Student: The target is small ribosomal subunit protein bS6 from Synergistota.

Target sequence: MRPYEMLVLMSAELEDHKEEIEKIEEVLTGLEGEIVKTDAWGRKRLAYPIDKKTEGFYALFTFKLSPDQLGELNRVLGLRPNVYRQMVIRLDEK

Starting nanobody: QVQLQESGGGLVQAGGSLRLSCAASGNISSIFEYGWYRQAPGKEREFVAGIIRRFPYYADSVKGRFTISRDNAKNTVYLQMNSLKPEDTAVYYCAALTRDGLGEYWGQGTQVTVSS

A model of the two together, with the target as the first chain:
């Protein structure tokens, strides 16, 4: 297992962003990932609109996961309608 | 208060490469996101690439060809542009958005011209 950070941009229009965060955590644990930390960064103005929306909600996930599972993580999160973007970086490189 | 200064623009043949630089100064600790935008004559300004901390992201039209990066020691953001096309011809602007969402700062722009 390797250490990662994932920055997720989700809809600012969600009634309960905590619920969406928990569902993302369930995806991670369902892939046998180990969650180290979750930080809700909150609402931010978007650098450019997505579907005419000018705000989004950011959350940072710090976790350990097998590199073999990154493709499936990206696929599953890409199916979530309220997740606009996920960006994953590996922490132990350089 | 943030100041941004672009450099590295110029004339290049199609298929060529250029690297743009954006030097940031002032209250740079307040910046949440840096971005590159471009504006061709007669067109609206469009997003090219952005970077939040270490997380880069791109417009679809430049994915795989352009790379945004930053050098924190130099307070500089870069845009490496490869496989350039005439359609990439524009004035390229560096922008910074503050953490609180209240500040938006722009550089003066640098011209990129890609000849066929």
């Amino acid at each position: 297992m390797r250490p990662y950070e994932m920055l997720v941009l989700m809809s600012a229009e969600l009634e309960d962003h905590k619920e969406e965060i928990e569902k993302i955590e369930e995806v991670l644990t369902g892939l046998e990932g180990e969650i180290v930390k979750t930080d809700a960064w909150g609402r931010k103005r978007l650098a450019y609109p997505i579907d005419k929306k000018t705000e989004g909600f950011y959350a940072l996930f710090t976790f350990k996961l097998s590199p073999d599972q990154l493709g499936e993580l990206n696929r599953v999160l890409g199916l979530r309608p309220n997740v606009y973007r996920q960006m994953v970086i590996r922490l132990d490189e350089k | 208060q943030v100041q941004l200064q672009e450099s590295g623009g110029g004339l290049v043949q199609a298929g060529g490469s250029l690297r743009l630089s954006c030097a940031a100064s002032g209250n740079i600790s307040s910046i949440f996101e840096y971005g590159w935008y471009r504006q061709a004559p007669g067109k609206e300004r469009e997003f090219v690439a952005g970077i939040i901390r270490r997380f880069p992201y791109y417009a679809d039209s430049v994915k795989g060809r352009f790379t945004i990066s930053r050098d924190n020691a130099k307070n500089t953001v870069y845009l490496q542009m490869n496989s350039l096309k005439p359609e990439d011809t524009a004035v390229y602007y560096c922008a910074a958005l503050t953490r609180d969402g209240l500040g938006e700062y722009w550089g003066q722009g640098t011209q990129v011209t890609v000849s066929s």

Tutor: All structures and binding effects here are predictions from modelled interfaces, not measurements.

Student: Numbering sequentially along each chain, the first step makes R53L, F55Y and Y57L in the nanobody's CDR2. What happens?

Tutor: Arg53 forms a salt bridge with target Glu5. Phe55 lies against target Glu5, Met6, Leu7, Leu60, Met87 and Ile89, and Tyr57 against Tyr48, Arg85 and Met87. Predicted affinity decreases sharply, and no reliable pose emerges. Losing a charge pair while disturbing hydrophobic packing could explain it, but no single substitution can be blamed. The starting design remains the template, our best so far.

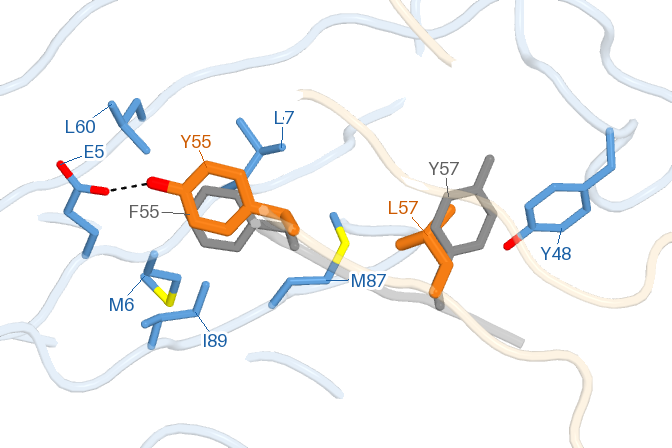
F55Y and Y57L near target Leu7, Tyr48 and Met87, with old side chains gray, new ones orange and target residues blue. Dashes in these pictures mark polar contacts in a single prediction; the text follows the consensus of the predictions, so the two can differ.

Student: What about F32A, in CDR1?

Tutor: Phe32 rests against target Trp41, Lys44 and Tyr58. Alanine is predicted to destabilize the complex greatly, leaving the binding mode uncertain. A methyl group probably cannot fill the ring's space.

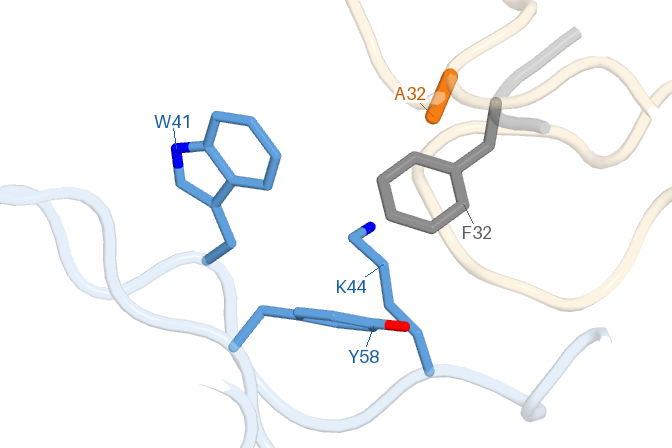
F32A beside target Trp41, Lys44 and Tyr58.

Student: And I28V, in the same loop?

Tutor: Ile28 has no lasting contact with the target. Predicted affinity is essentially unchanged. Valine makes none either, so the trimmed carbon probably matters little, and the template keeps isoleucine.

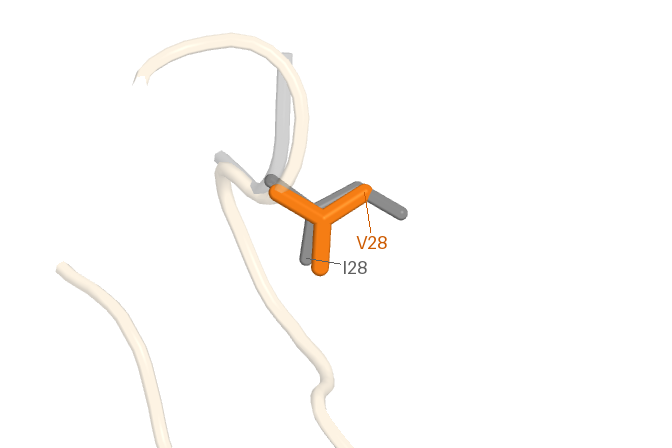
I28V, with no target residue close enough to draw.

Student: How does F32V fare?

Tutor: It replaces the ring touching target Trp41, Lys44 and Tyr58, and is computed to be unfavorable. The model finds no dependable placement. Valine is hydrophobic but likely too short to cover that surface.

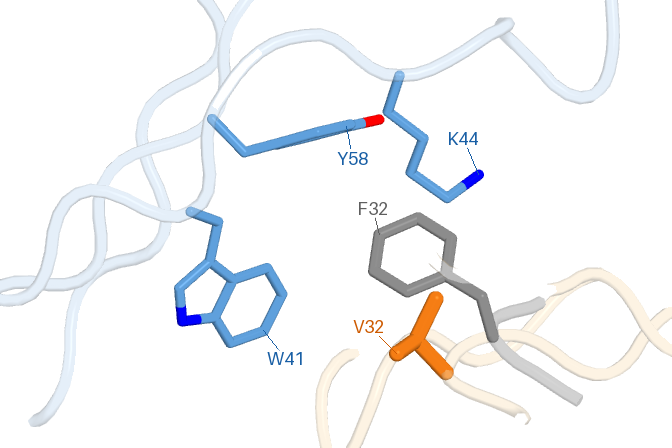
F32V near target Trp41, Lys44 and Tyr58.

Student: Suppose F32Y, R53Q and F55R come together?

Tutor: These alter the ring beside target Trp41, the salt bridge to Glu5 and the ring over Leu7 and Met87. The combination is computed to be highly unfavorable, with no trustworthy pose. A charged arginine on a largely hydrophobic patch is a plausible cause, though this step cannot isolate it.

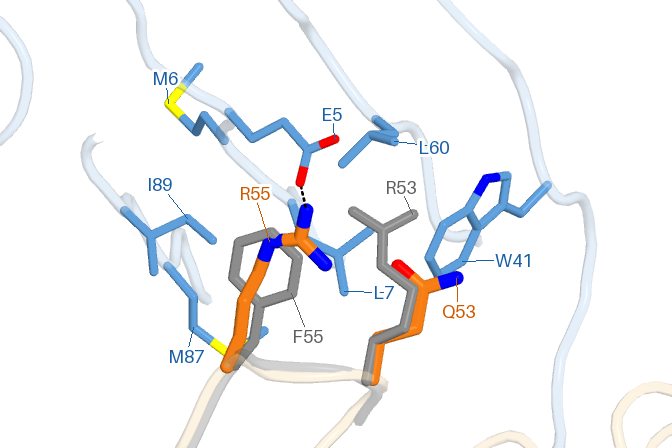
F55R and R53Q near target Glu5, Leu7, Trp41 and Met87.

Student: What does F32M do?

Tutor: Again the phenylalanine against target Trp41, Lys44 and Tyr58 goes. Predicted affinity decreases, and the pose is unresolved. Methionine is longer than valine, so the missing feature may be a flat, rigid ring.

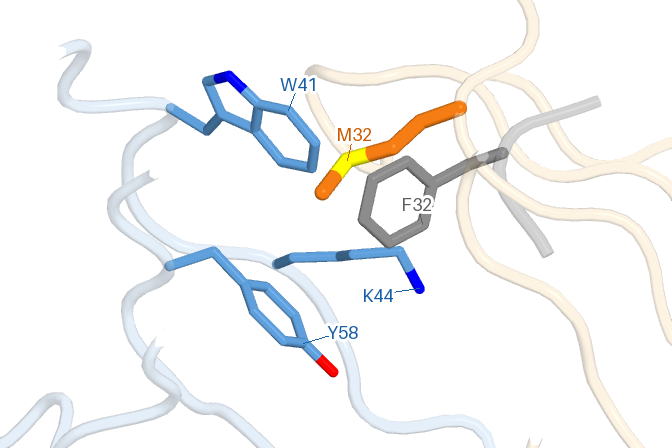
F32M alongside target Trp41, Lys44 and Tyr58.

Student: And R53M, R54L and F55R?

Tutor: Both arginines pair with target Glu5, Arg54 also touches Ile89, and Phe55 covers the hydrophobic patch. The trio is predicted to destabilize the complex severely, and no convincing arrangement appears. Lost charge pairs, lost packing or both may be responsible. The template is still the starting design.

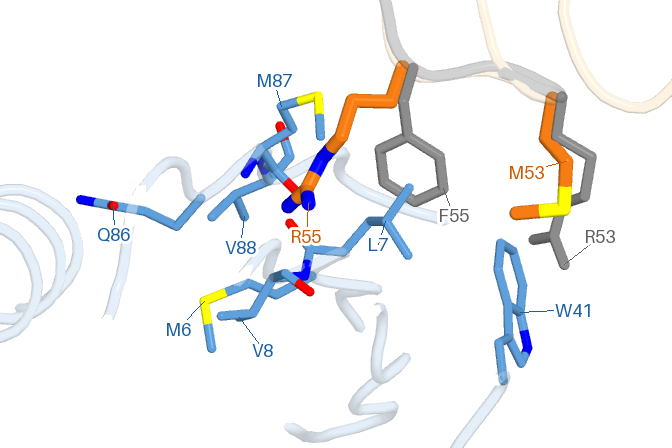
F55R and R53M, laid onto the earlier design's pose, near target Leu7, Trp41 and Met87.

Student: What about R54T alone?

Tutor: Arg54 bridges to target Glu5 and leans on Ile89. The substitution is computed to be roughly neutral and is not kept. Threonine only grazes Ile89, so this salt bridge seems dispensable, perhaps because Arg53 can pair with Glu5.

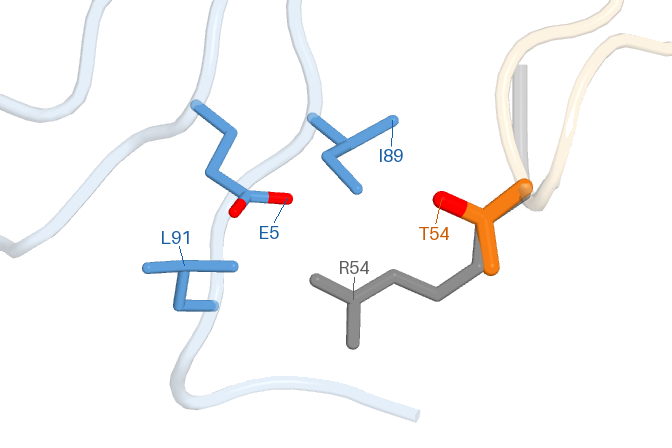
R54T near target Glu5, Ile89 and Leu91.

Student: What does G103P do in CDR3?

Tutor: Gly103 just brushes target Arg45. Proline is predicted to stabilize the complex and enters the template. It makes no persistent target contact, although framework Phe47 now reaches target Ala47. Replacing flexible glycine may hold the loop in a useful shape, but the contacts do not establish that.

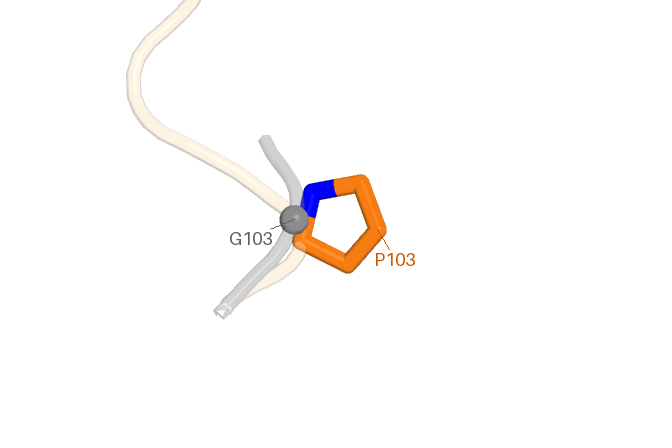
G103P, with no target residue within drawing range.

Student: Next come F32Y, R99D and L102P together.

Tutor: Phe32 touches target Trp41, Lys44 and Tyr58. In CDR3, Arg99 skims target Lys44 and Leu102 rests on Arg45. Predicted affinity increases, and all three are carried forward.

Tyr32 lies against Lys44 and hydrogen-bonds to the Arg45 backbone, Asp99 forms a salt bridge with Lys44, and Pro102 has no stable contact. Nanobody Pro103 now meets Arg45 and Tyr37 packs against target Ala47, while Tyr57 loses target Tyr48. Swapping a positive charge for a negative one beside lysine plausibly helps, but the credit belongs to the set.

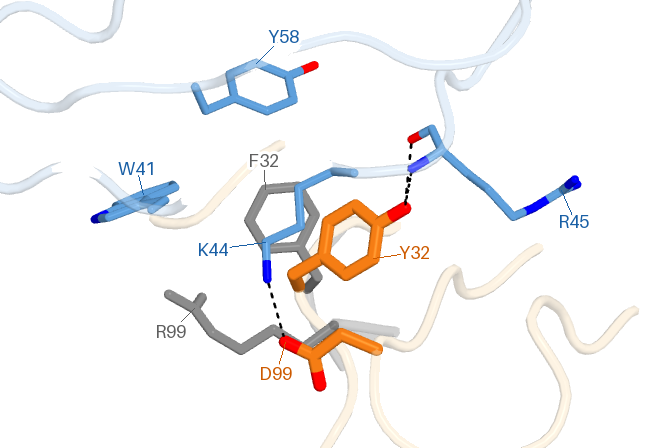
F32Y and R99D beside target Trp41, Lys44, Arg45 and Tyr58.

Student: And E104S?

Tutor: Nanobody Glu104 forms a salt bridge with target Arg45. Predicted affinity hardly moves, so glutamate stays. Serine scarcely reaches Arg45, and nanobody Leu97 loses target Ala47. The contacts do not explain why these losses cost so little.

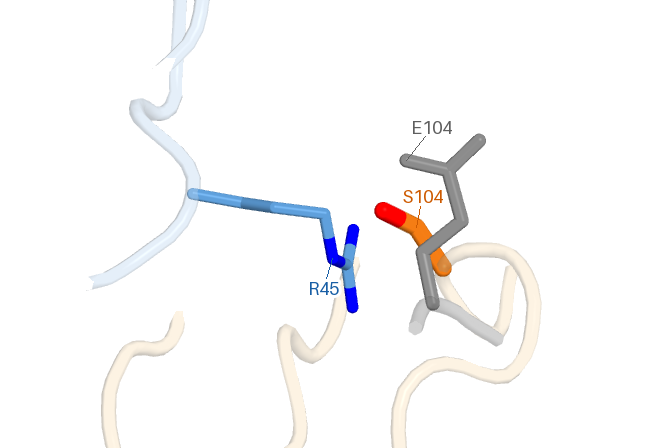
E104S next to target Arg45.

Student: What about P56T, in CDR2?

Tutor: Pro56 has only a glancing contact with target Met87. Threonine is computed to be favorable and joins the template. Its contact is equally faint, and Arg54 loses its bridge to target Glu5, so the contacts leave the gain unexplained. The backbone beside Phe55 may simply have more freedom to settle.

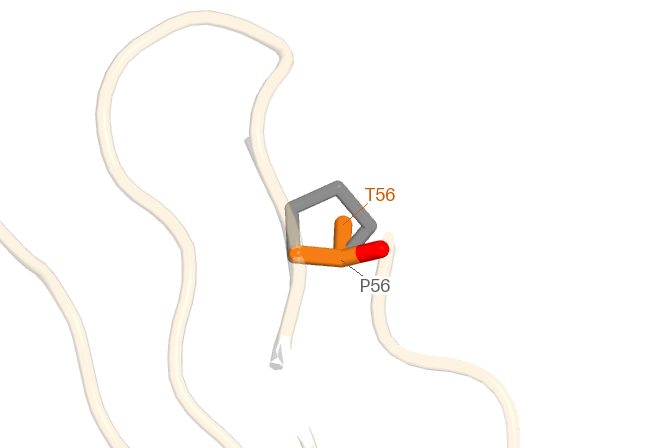
P56T, with no target residue near enough to show.

Student: How does I52H fare?

Tutor: In CDR2, Ile52 nestles against target Leu7, Trp41 and Tyr58. Histidine is predicted to destabilize the complex strongly, with no credible pose. A polar ring probably fits poorly among these hydrophobic side chains.

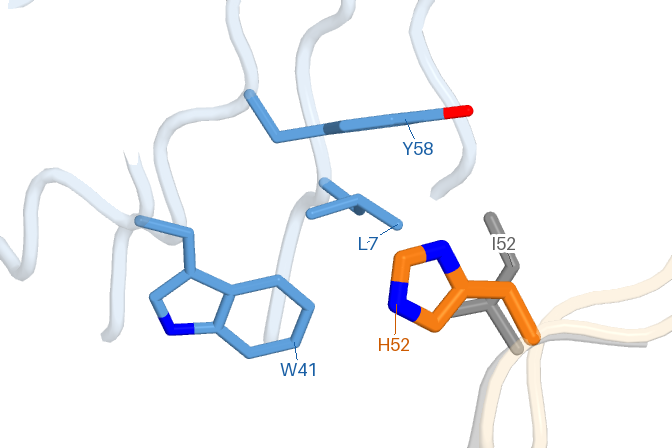
I52H among target Leu7, Trp41 and Tyr58.

Student: What if Y32F restores the original residue?

Tutor: Tyr32 touches target Lys44 and hydrogen-bonds to the Arg45 backbone. Predicted affinity stays about level, and tyrosine remains. Phenylalanine gives up the hydrogen bond but regains Trp41 and Tyr58. Either ring seems to serve, which suggests the earlier three-part gain owes more to R99D, L102P or both.

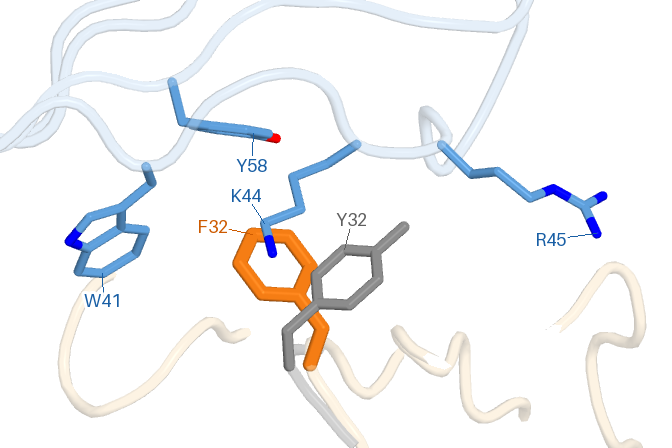
Y32F near target Trp41, Lys44, Arg45 and Tyr58.

Student: And R53H?

Tutor: Arg53 pairs with target Glu5 and lies against Trp41. The substitution is computed to be about neutral, so arginine is retained. Histidine hydrogen-bonds to Glu5 and touches Trp41 and Leu60. Nanobody Arg54 regains its Glu5 bridge, Phe55 reaches target Val88, and Tyr57 recovers target Tyr48. These contacts may offset the lost charge pair.

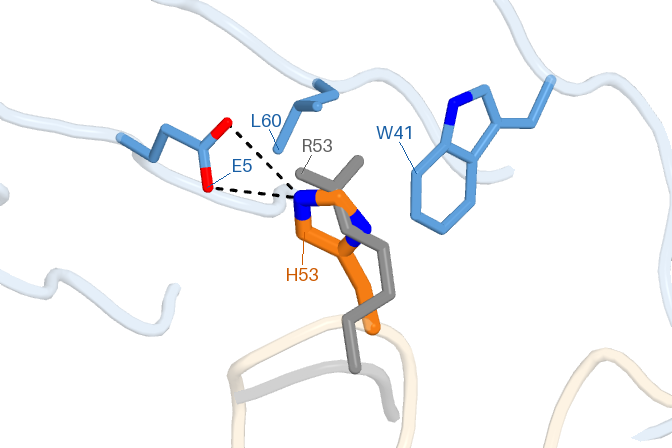
R53H beside target Glu5, Trp41 and Leu60.

Student: What does Y32M do?

Tutor: It removes the tyrosine that contacts target Lys44 and the Arg45 backbone. Predicted affinity decreases steeply, and the template stands. Methionine still touches Lys44, but has neither tyrosine's hydrogen bond nor phenylalanine's packing with Trp41 and Tyr58. Together with the other substitutions here, that points to a need for an aromatic ring.

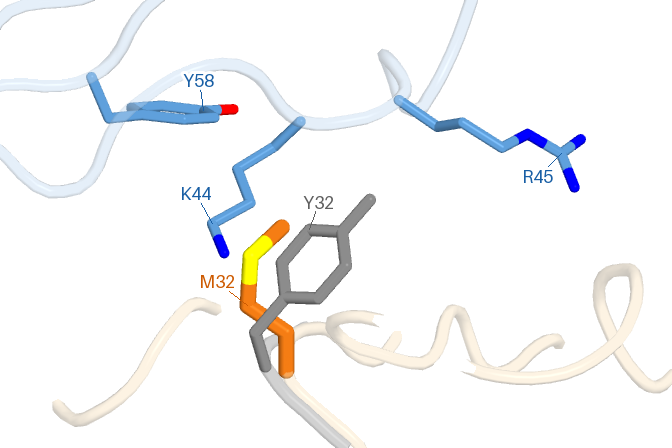
Y32M near target Lys44, Arg45 and Tyr58.

Student: Which design is best overall?

Tutor: The template carrying F32Y, P56T, R99D, L102P and G103P. Its predicted affinity is far higher than the starting design's, and its interface is modelled with confidence.

Final nanobody: QVQLQESGGGLVQAGGSLRLSCAASGNISSIYEYGWYRQAPGKEREFVAGIIRRFTYYADSVKGRFTISRDNAKNTVYLQMNSLKPEDTAVYYCAALTDDGPPEYWGQGTQVTVSS

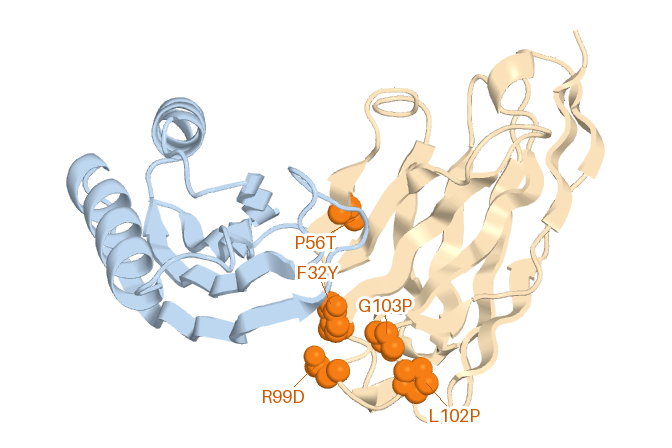
The whole final complex, with the target pale blue, the nanobody pale orange and side chains that differ from the start as orange spheres.

Student: So what does this target want from a binder?

Tutor: The predictions favor an aromatic residue at nanobody position 32, beside target Lys44, and hydrophobic isoleucine at 52, against target Leu7, Trp41 and Tyr58. They also favor keeping Phe55 on the target's strands around Leu7, Leu60, Met87 and Ile89, with Tyr57 by Arg85 and Met87, although those two change only in combinations. Framework Tyr37 and Phe47 hold the target loop at Ala47 and Tyr48, but go untested.

Around this core, the predictions favor a polar partner for target Glu5, with arginine or histidine serving at 53. Thr56 and Pro103 each help, perhaps through loop shape, and Asp99, facing target Lys44, helps as part of a set with Pro102. The salt bridges from nanobody positions 54 and 104 each appear expendable.

They disfavor alanine, valine or methionine at 32, histidine at 52, and combinations that replace both Arg53 and Phe55.